# Fitting a nanobody to a loop and its flanking helices on ribosome-binding factor A

This site posed a mixed chemical problem: acidic side chains lay among aliphatic ones on two helical stretches, beside a loop with exposed backbone groups. Covering such a surface means displacing water from polar atoms as well as from greasy ones. The target was ribosome-binding factor A from Hydrogenothermaceae, and the binder was a nanobody (VHH). All complexes were modeled and all outcomes predicted from them, with nothing measured.

Target sequence: MREKSHRMEKVNSMLKKELSEIISEEIALSKDNFITVSFVDTTADLSEAQVFISALKDEEEILEVLNKQSGHIRYVLGKRIRIKKTPKLLFKKDIFELNISL

Starting nanobody: QVQLVESGGGSVQAGGSLRLSCAASGSISRFYVMAWFRQAPGKGREGVAVIANKTYYADAVKGRFTISQDNAKNTLYLQMNSLKPEDTAMYYCAASKEILLVSEIFDPDEYNYWGQGTQVTVSS

Predicted starting complex, target first:
């Protein structure tokens, strides 16, 4: 499935970039904090995207806010991208990135 | 409970500068968002400047005012340069213990901690 993997890799990369910008514009974090969108895993039919994030601090509270606002974030995303369907967003903790950050 | 106390207000001629301070009785690092609001007589409170992981300014003050904070001193600052008569108002320090959306940061109803204000008067 190399061709499908390449297509979804492009979709996931585009969503990662756009979602990183949208989150930065929509959420006012505490001083010295930041959110990283580590990766996006989108279904092939574009119905859903899992968005894996980490933050320097307050990660659970940030996830709660992002998921509460996921409809608004999806609306803004839909205005910025030119794909056939804007996926529903589920924000999740990036547990794989925790072992790299020191 | 954390208390916020403003100081540094006063009277100044147009074109002058003032630096406002907001001292907190506890650690300001516990707040997600801190802000300066102002209220002219007969008007509602309006947002002036907000500090979070970024700084945000009302259009009327961009380029003239600078918000900053010093966590070691538990103090929020507002440096006000090139003051105009329309800057005359009571200035308030505010804080939130909740994550705010950027669309909400200039809404005074989103802030639960307030100082009592310091008067700024700019004469022509």
């Amino acid at each position: 499935m190399r061709e499908k993997s390449h297509r979804m890799e492009k979709v996931n990369s585009m969503l990662k970039k756009e979602l990183s910008e949208i989150i930065s514009e929509e959420i006012a974090l505490s001083k010295d904090n930041f959110i990283t969108v580590s990766f996006v895993d989108t279904t092939a039919d574009l119905s859903e995207a899992q968005v894996f994030i980490s933050a320097l601090k307050d990660e659970e509270e940030i996830l709660e806010v992002l998921n509460k606002q996921s409809g608004h974030i999806r609306y803004v995303l839909g205005k910025r991208i030119r794909i056939k369907k804007t996926p529903k967003l589920l924000f999740k903790k990036d547990i794989f990135e925790l072992n790299i950050s020191l | 409970q954390v208390q916020l106390v403003e100081s540094g207000g006063g009277s100044v001629q147009a074109g002058g500068s003032l630096r406002l301070s907001c001292a907190a009785s506890g650690s300001i690092s516990r707040f997600y968002v801190m802000a300066w609001f102002r209220q002219a007589p007969g008007k509602g409170r309006e947002g002036v400047a907000v500090i979070a992981n970024k700084t945000y300014y009302a259009d009327a003050v961009k380029g003239r005012f600078t918000i900053s904070q010093d966590n070691a001193k538990n103090t929020l600052y507002l440096q006000m340069n090139s003051l105009k008569p329309e800057d005359t108002a009571m200035y308030y320090c505010a804080a939130s213990k909740e994550i705010l959306l950027v669309s909400e940061i200039f809404d005074p109803d989103e802030y639960n901690y307030w100082g009592q204000g310091t008067q700024v008067t700019v004469s022509s």

Numbering runs sequentially along each chain and follows no antibody scheme. Each trial made a substitution in the current lead, the best design up to that point.

## 1. p.Ile105Arg

Ile105, in the binder's CDR3, only grazed target Ala28. With arginine there, the design ranked far worse than the starting nanobody and could not be placed reliably on the target. So faint a contact hardly explains the drop, though isoleucine may have helped support the CDR3 loop itself.

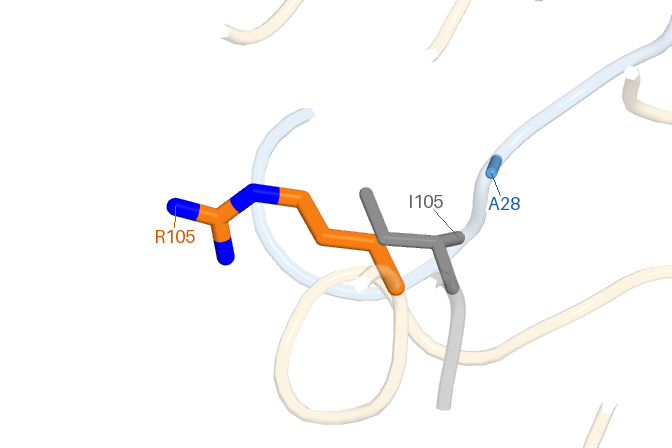
The p.Ile105Arg substitution, with the old side chain in gray, the new one in orange and target Ala28 in blue. Dashes in these pictures mark polar contacts in a single prediction; the description keeps to bonds found in a majority of the models.

## 2. p.Asn53Gly

In CDR2, binder Asn53 rested against target Leu29, and their backbones shared a hydrogen bond. Glycine was predicted to impair binding severely, and no dependable complex emerged. Glycine can make the same backbone bond in principle, so the likely cost was lost packing and a looser loop.

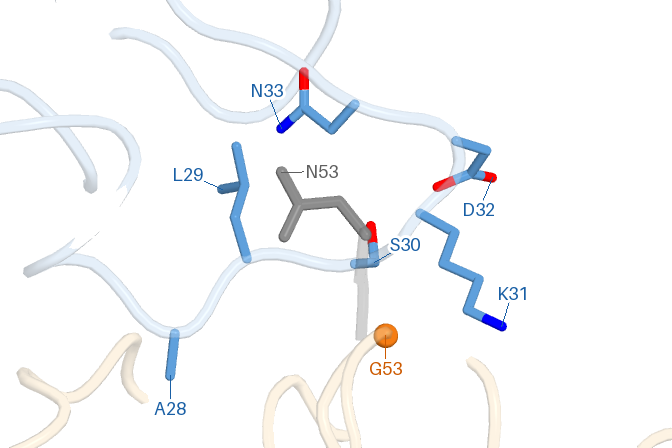
The p.Asn53Gly substitution beside the target loop from Ala28 to Asn33.

## 3. p.Leu100Ile

Binder Leu100, in CDR3, was hydrogen bonded backbone to backbone with target Ala28. Its isomer isoleucine ranked worse than the current lead. The bond survived, but binder Ala52 lost its packing against target Ala28. Branching closer to the main chain may have shifted how the binder sat.

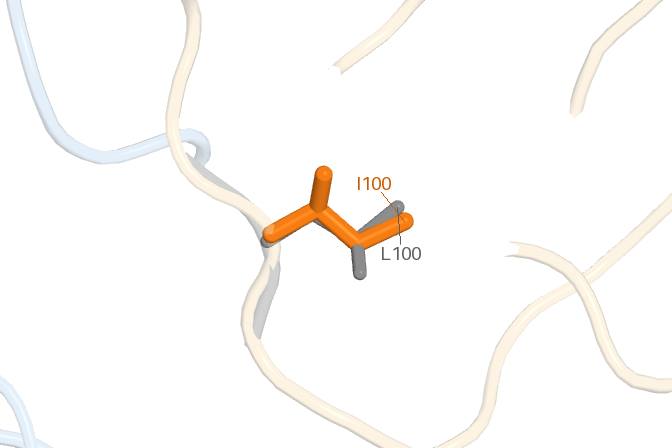
The p.Leu100Ile substitution, with no target residue near enough to be drawn.

## 4. p.Ala52Trp

The methyl group of binder Ala52, in CDR2, lay against target Ala28. Substituting tryptophan made the design rank far worse. The model found no convincing binding arrangement, probably because an indole ring needed much more room than this position offered.

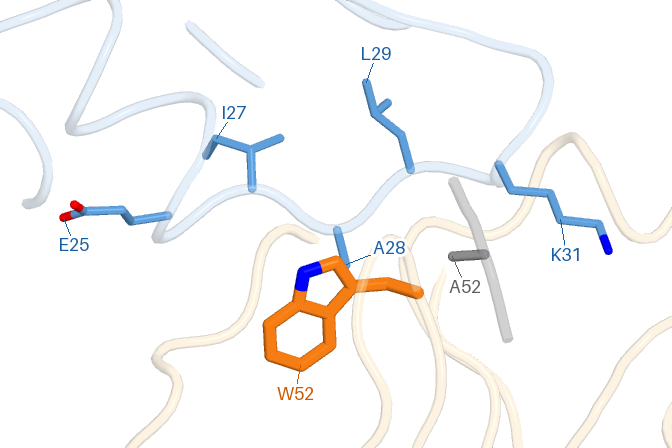
The p.Ala52Trp substitution with target Glu25, Ile27, Ala28, Leu29 and Lys31.

## 5. p.Asn53Ala

Alanine replaced binder Asn53, which had both packing and a backbone hydrogen bond with target Leu29. This was predicted to impair binding. Both interactions persisted, so the contacts did not explain the loss. Alanine did less harm than glycine, suggesting that a methyl group preserved part of what asparagine contributed to the loop's shape.

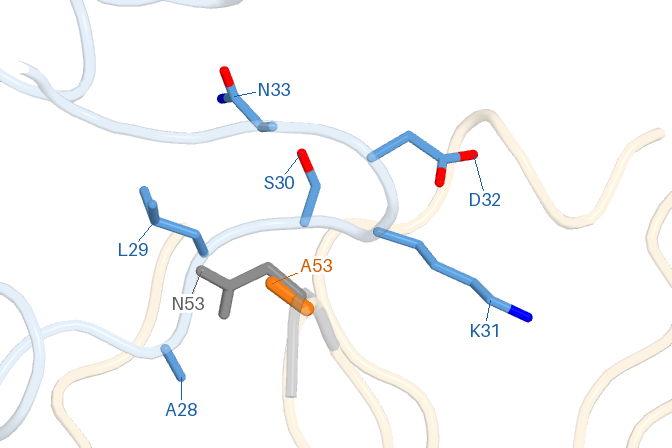
The p.Asn53Ala substitution alongside target residues Ala28 through Asn33.

## 6. p.Lys54His

Lys54 in the binder's CDR2 donated a hydrogen bond to the backbone of Ser24, in a target helix. The histidine variant ranked about level with the current lead, which kept its lysine. Histidine merely brushed target Ser24, so the original bond was probably worth little, as is common where water competes.

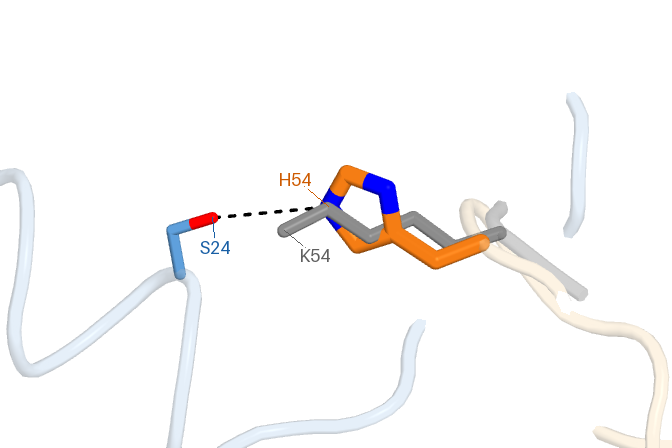
The p.Lys54His substitution next to target Ser24.

## 7. p.Leu101Thr

Binder Leu101, in CDR3, leaned on Gln69 in a target helix. Threonine was predicted to impair binding greatly and left the binder without a well-defined position. Being shorter, polar and branched near the backbone, it probably could not cover the surface that leucine reached.

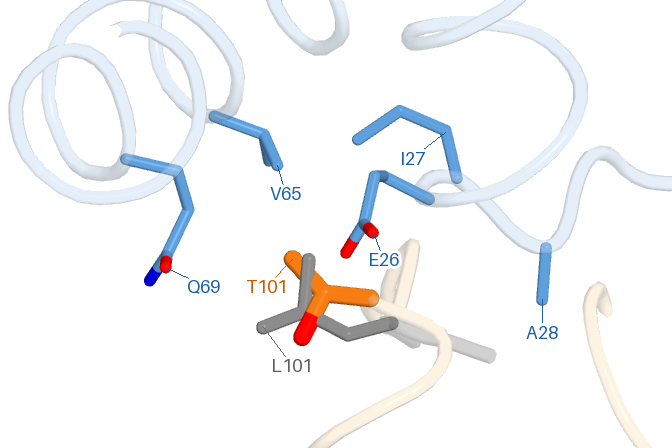
The p.Leu101Thr substitution with target Glu26, Ile27, Ala28, Val65 and Gln69.

## 8. p.Lys97Ala

Although it belonged to CDR3, binder Lys97 had no persistent contact with the target. Trimming it to alanine left the ranking essentially unchanged, and the substitution was not kept. Alanine did not engage the target either, which suggested that neither length nor charge mattered much here.

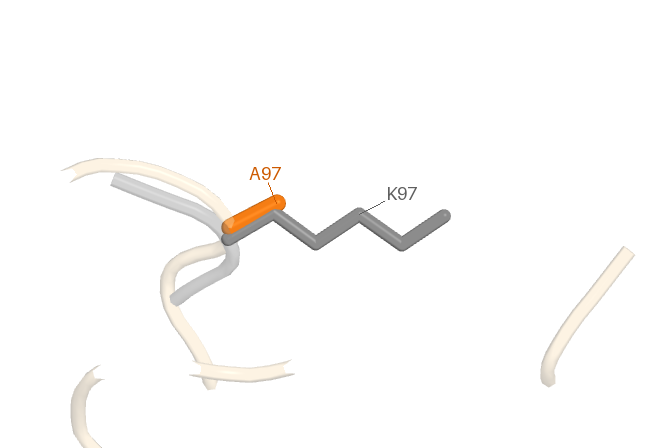
The p.Lys97Ala substitution, with no target residue within drawing range.

## 9. p.Ile99Thr

Ile99 of the binder's CDR3 nestled against Glu61, Ile62 and Val65 on a target helix. With threonine in its place, the design ranked far worse and gave no trustworthy complex. Threonine kept the branching but was smaller and carried a hydroxyl, so the helix face apparently favored hydrocarbon bulk.

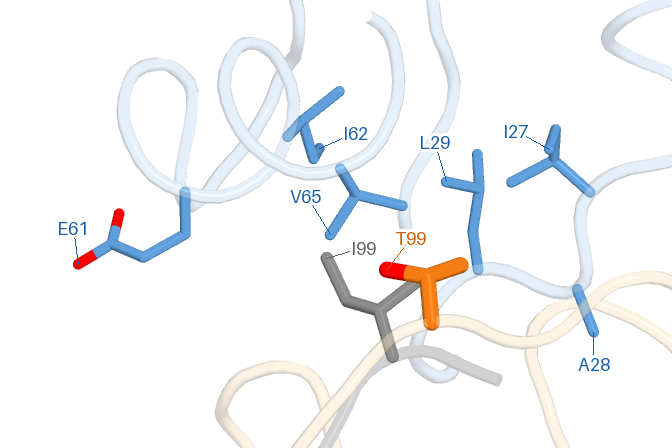
The p.Ile99Thr substitution among target Ile27, Ala28, Leu29, Glu61, Ile62 and Val65.

## 10. p.Ala52His

Histidine took the place of binder Ala52, the CDR2 residue touching target Ala28. The change was predicted to impair binding sharply, and the binder's placement became uncertain. A smaller, more polar ring thus fared like tryptophan, pointing to crowding as the shared cause.

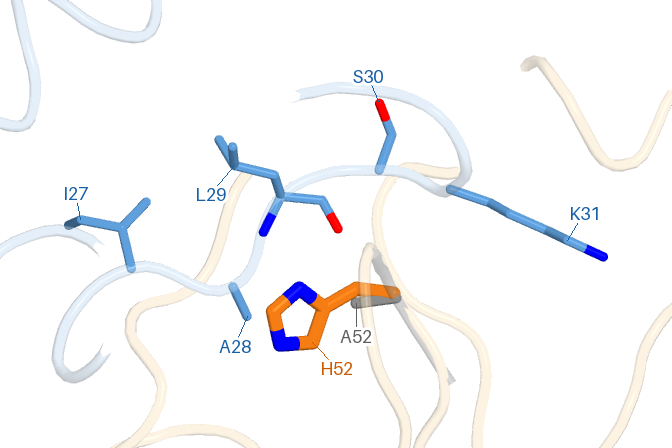
The p.Ala52His variant laid onto the earlier design's pose, with target Ile27 through Lys31.

## 11. p.Tyr32Lys

Binder Tyr32, in CDR1, lay against Asp58 in a target loop. Lysine ranked far better, and this variant became the current lead.

Lys32 touched target Ser30 and Asp58 and formed a salt bridge with target Glu61. The backbone of binder Ile99 also gained a hydrogen bond to that glutamate, while the binder's framework Gln69 lost contact with target Lys31. A flexible, positively charged side chain probably suited this acidic patch better than a neutral ring.

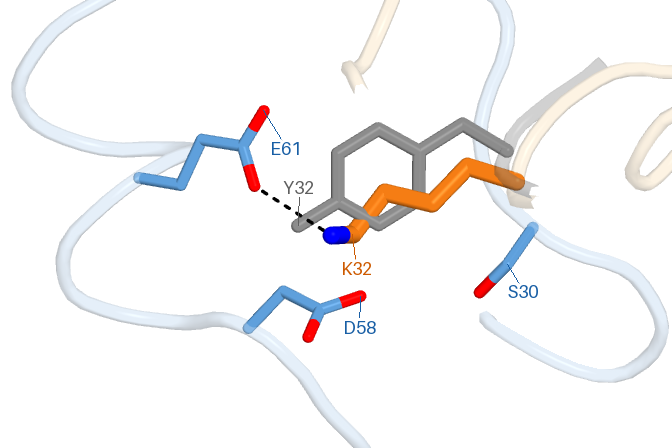
The p.Tyr32Lys substitution with target Ser30, Asp58 and Glu61.

## 12. p.Asn53Ile

In the current lead, binder Asn53 packed against target Leu29 and bonded to its backbone through both main chain and side chain. Isoleucine ranked worse. It kept the main-chain bond and touched target Leu29 and Lys31, and binder Gln69 regained its contact with that lysine. However, the side-chain bond was gone, as was the bond from binder Ile99 to target Glu61. Extra packing apparently could not replace the amide, which glycine and alanine had also lacked.

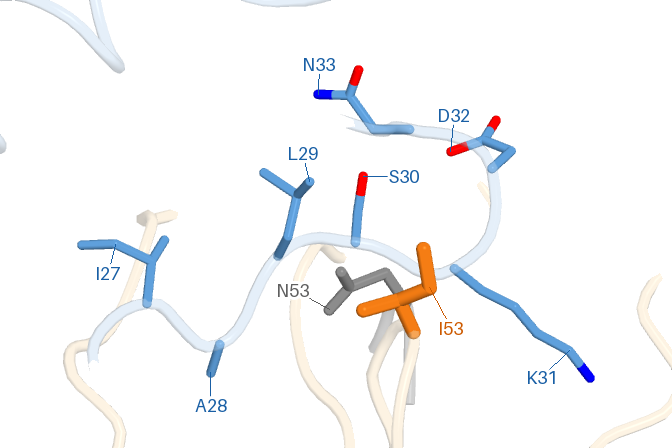
The p.Asn53Ile substitution beside target residues Ile27 through Asn33.

## 13. p.Lys32Glu

This substitution reversed the charge of binder Lys32, which touched target Ser30 and Asp58 and paired with target Glu61. It was predicted to impair binding heavily. No reliable arrangement was found, most plausibly because the new carboxylate was repelled by the target's acidic side chains.

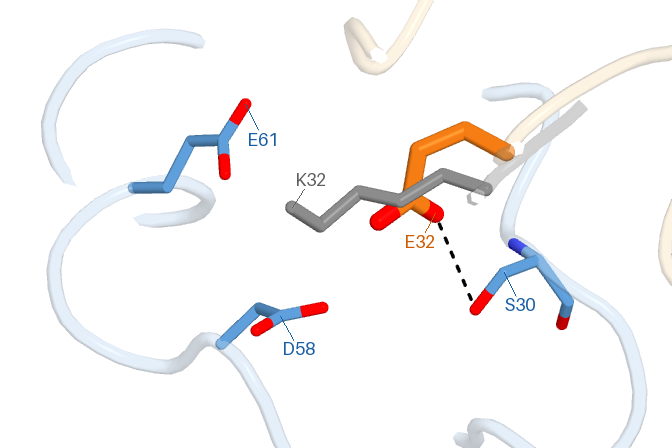
The p.Lys32Glu substitution near target Ser30, Asp58 and Glu61.

## 14. p.Val102Arg

Binder Val102, in CDR3, sat against target Glu25, Glu26, Ile27 and Ala28, and shared a backbone hydrogen bond with Glu26. Arginine ranked far worse than the current lead. The bond held, but packing shrank to target Glu26 alone, and a new hydrogen bond from binder Lys54 to target Ser24 did not compensate. Despite the nearby glutamates, compact nonpolar shape seemed to matter more here than opposite charge.

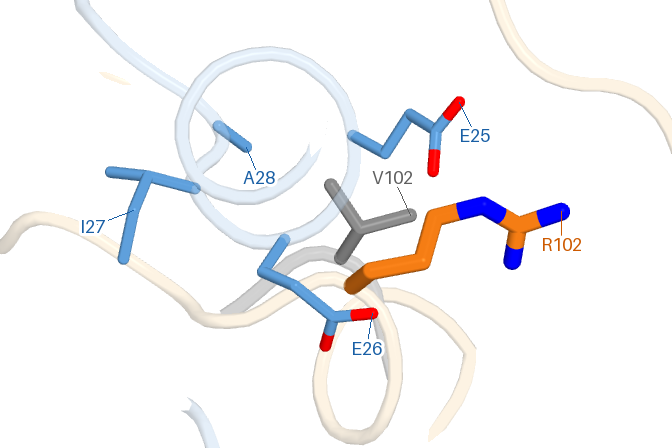
The p.Val102Arg substitution with target Glu25, Glu26, Ile27 and Ala28.

## 15. p.Ile99Asn

In the current lead, binder Ile99 contacted target Leu29, Glu61 and Ile62, with its backbone bonded to Glu61. Asparagine was predicted to impair binding badly and yielded no settled complex. As with threonine, a polar group was probably a poor partner for the target's aliphatic side chains.

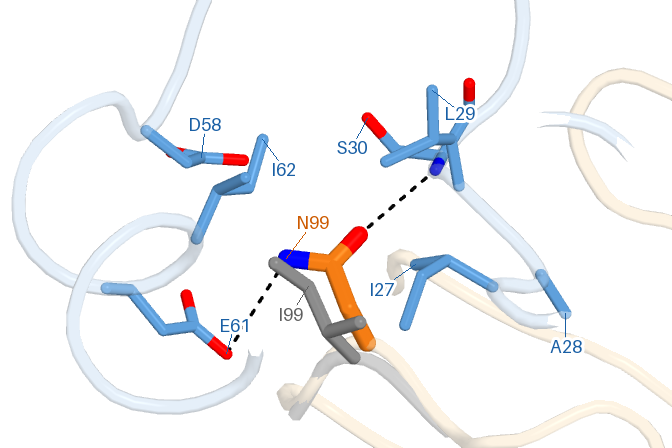
The p.Ile99Asn substitution with target Ile27 through Ser30, Asp58, Glu61 and Ile62.

## 16. p.Lys32Leu

Leucine replaced binder Lys32, the neighbor of target Ser30 and Asp58 and the salt-bridge partner of target Glu61. The result ranked far worse. Leucine touched only target Ser30, and binder Ile99 lost its backbone bond to target Glu61. Together with tyrosine and glutamate, this suggested that lysine's advantage lay in its charged tip more than its hydrocarbon stem.

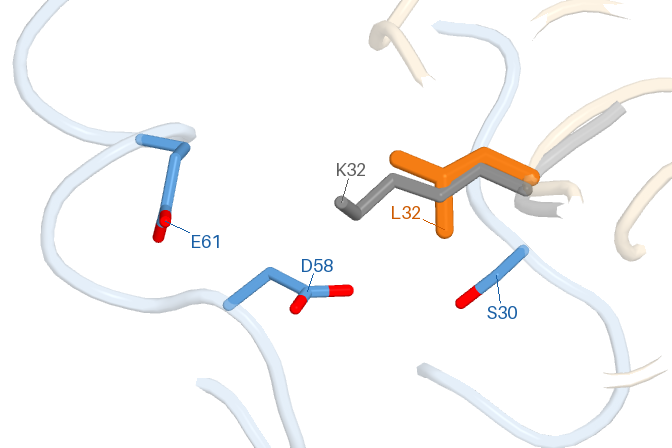
The p.Lys32Leu substitution beside target Ser30, Asp58 and Glu61.

## 17. p.Lys54His

This substitution recurred, now in the binder carrying Lys32, where Lys54 still bonded to the backbone of target Ser24. Predicted binding was again about the same, and lysine stayed. This time histidine had no lasting target contact, reinforcing the inference that the bond was dispensable.

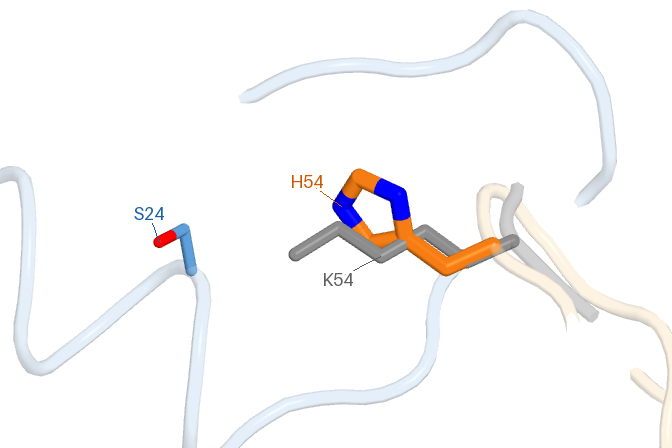
The p.Lys54His substitution shown with target Ser24.

## 18. p.Ala52Gly

Glycine removed the methyl group with which binder Ala52 touched target Ala28. This was predicted to improve binding, and the variant took over as the current lead.

Gly52 only skimmed target Leu29, Ser30 and Lys31. Next door, binder Asn53 gained a main-chain bond with target Ser30 and a bond to the backbone of target Asn33, while giving up its side-chain bond to target Leu29. Binder Lys32 lost contact with target Ser30, and binder Glu98 came near the like-charged target Glu61. Less bulk or greater backbone freedom probably let CDR2 settle along the target loop, outweighing those costs.

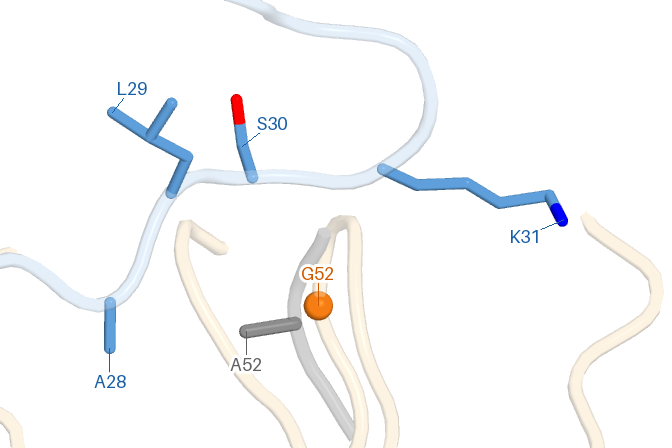
The p.Ala52Gly substitution with target Ala28, Leu29, Ser30 and Lys31.

## 19. p.Gly52Asn

Binder Gly52, in light contact with target Leu29, Ser30 and Lys31, was changed to asparagine. The design ranked far worse than the current lead and had no credible placement on the target. Like tryptophan and histidine, asparagine was probably too large for the gap.

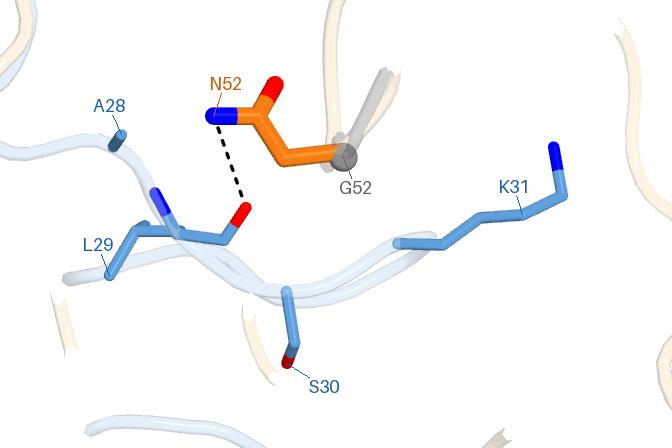
The p.Gly52Asn substitution alongside target residues Ala28 through Lys31.

## The final design

The best design came from trial 18 and carried p.Tyr32Lys/p.Ala52Gly. It ranked far better than the starting nanobody, and its interface was modeled with confidence.

Final nanobody: QVQLVESGGGSVQAGGSLRLSCAASGSISRFKVMAWFRQAPGKGREGVAVIGNKTYYADAVKGRFTISQDNAKNTLYLQMNSLKPEDTAMYYCAASKEILLVSEIFDPDEYNYWGQGTQVTVSS

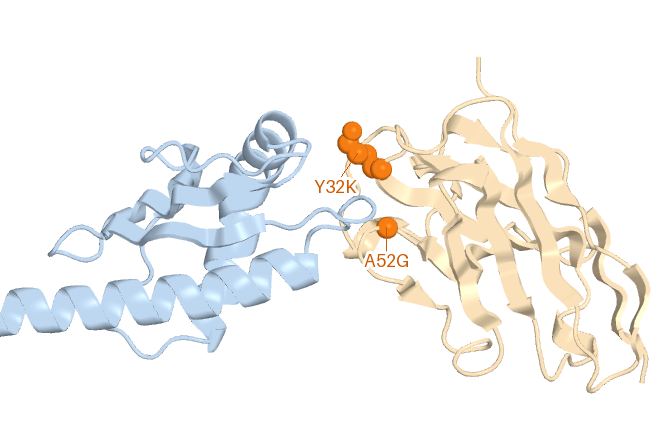
The whole final complex, with the target in pale blue, the binder in pale orange and the side chains that differ from the start as orange spheres.

## What the predictions favored

In CDR1, the predictions favored a long, positive side chain at binder position 32, where lysine ended up forming salt bridges with target Asp58 and Glu61. In CDR2, they favored minimal bulk at position 52 and asparagine at position 53, which hydrogen bonded to the target loop's backbone. Glycine's benefit was local, since it ranked better at 52 and far worse at 53.

In CDR3, they favored the aliphatic run of binder Ile99, Leu100, Leu101 and Val102. Ile99 and Leu101 covered the target's helical surface from Glu61 to Gln69, while Leu100 and Val102 paired their backbones with target Ala28 and Glu26, respectively. Binder Ile105 was also preferred over arginine despite its scant contact, whereas positions 54 and 97 tolerated the substitutions tried.

On these predictions, the things to avoid in the binder were side chains larger than alanine at 52, loss of the amide at 53, neutral or acidic residues at 32, isoleucine at 100, and polar or charged replacements at 99, 101, 102 and 105. Added positive charge was favored only where it met the target's carboxylates without displacing an aliphatic side chain.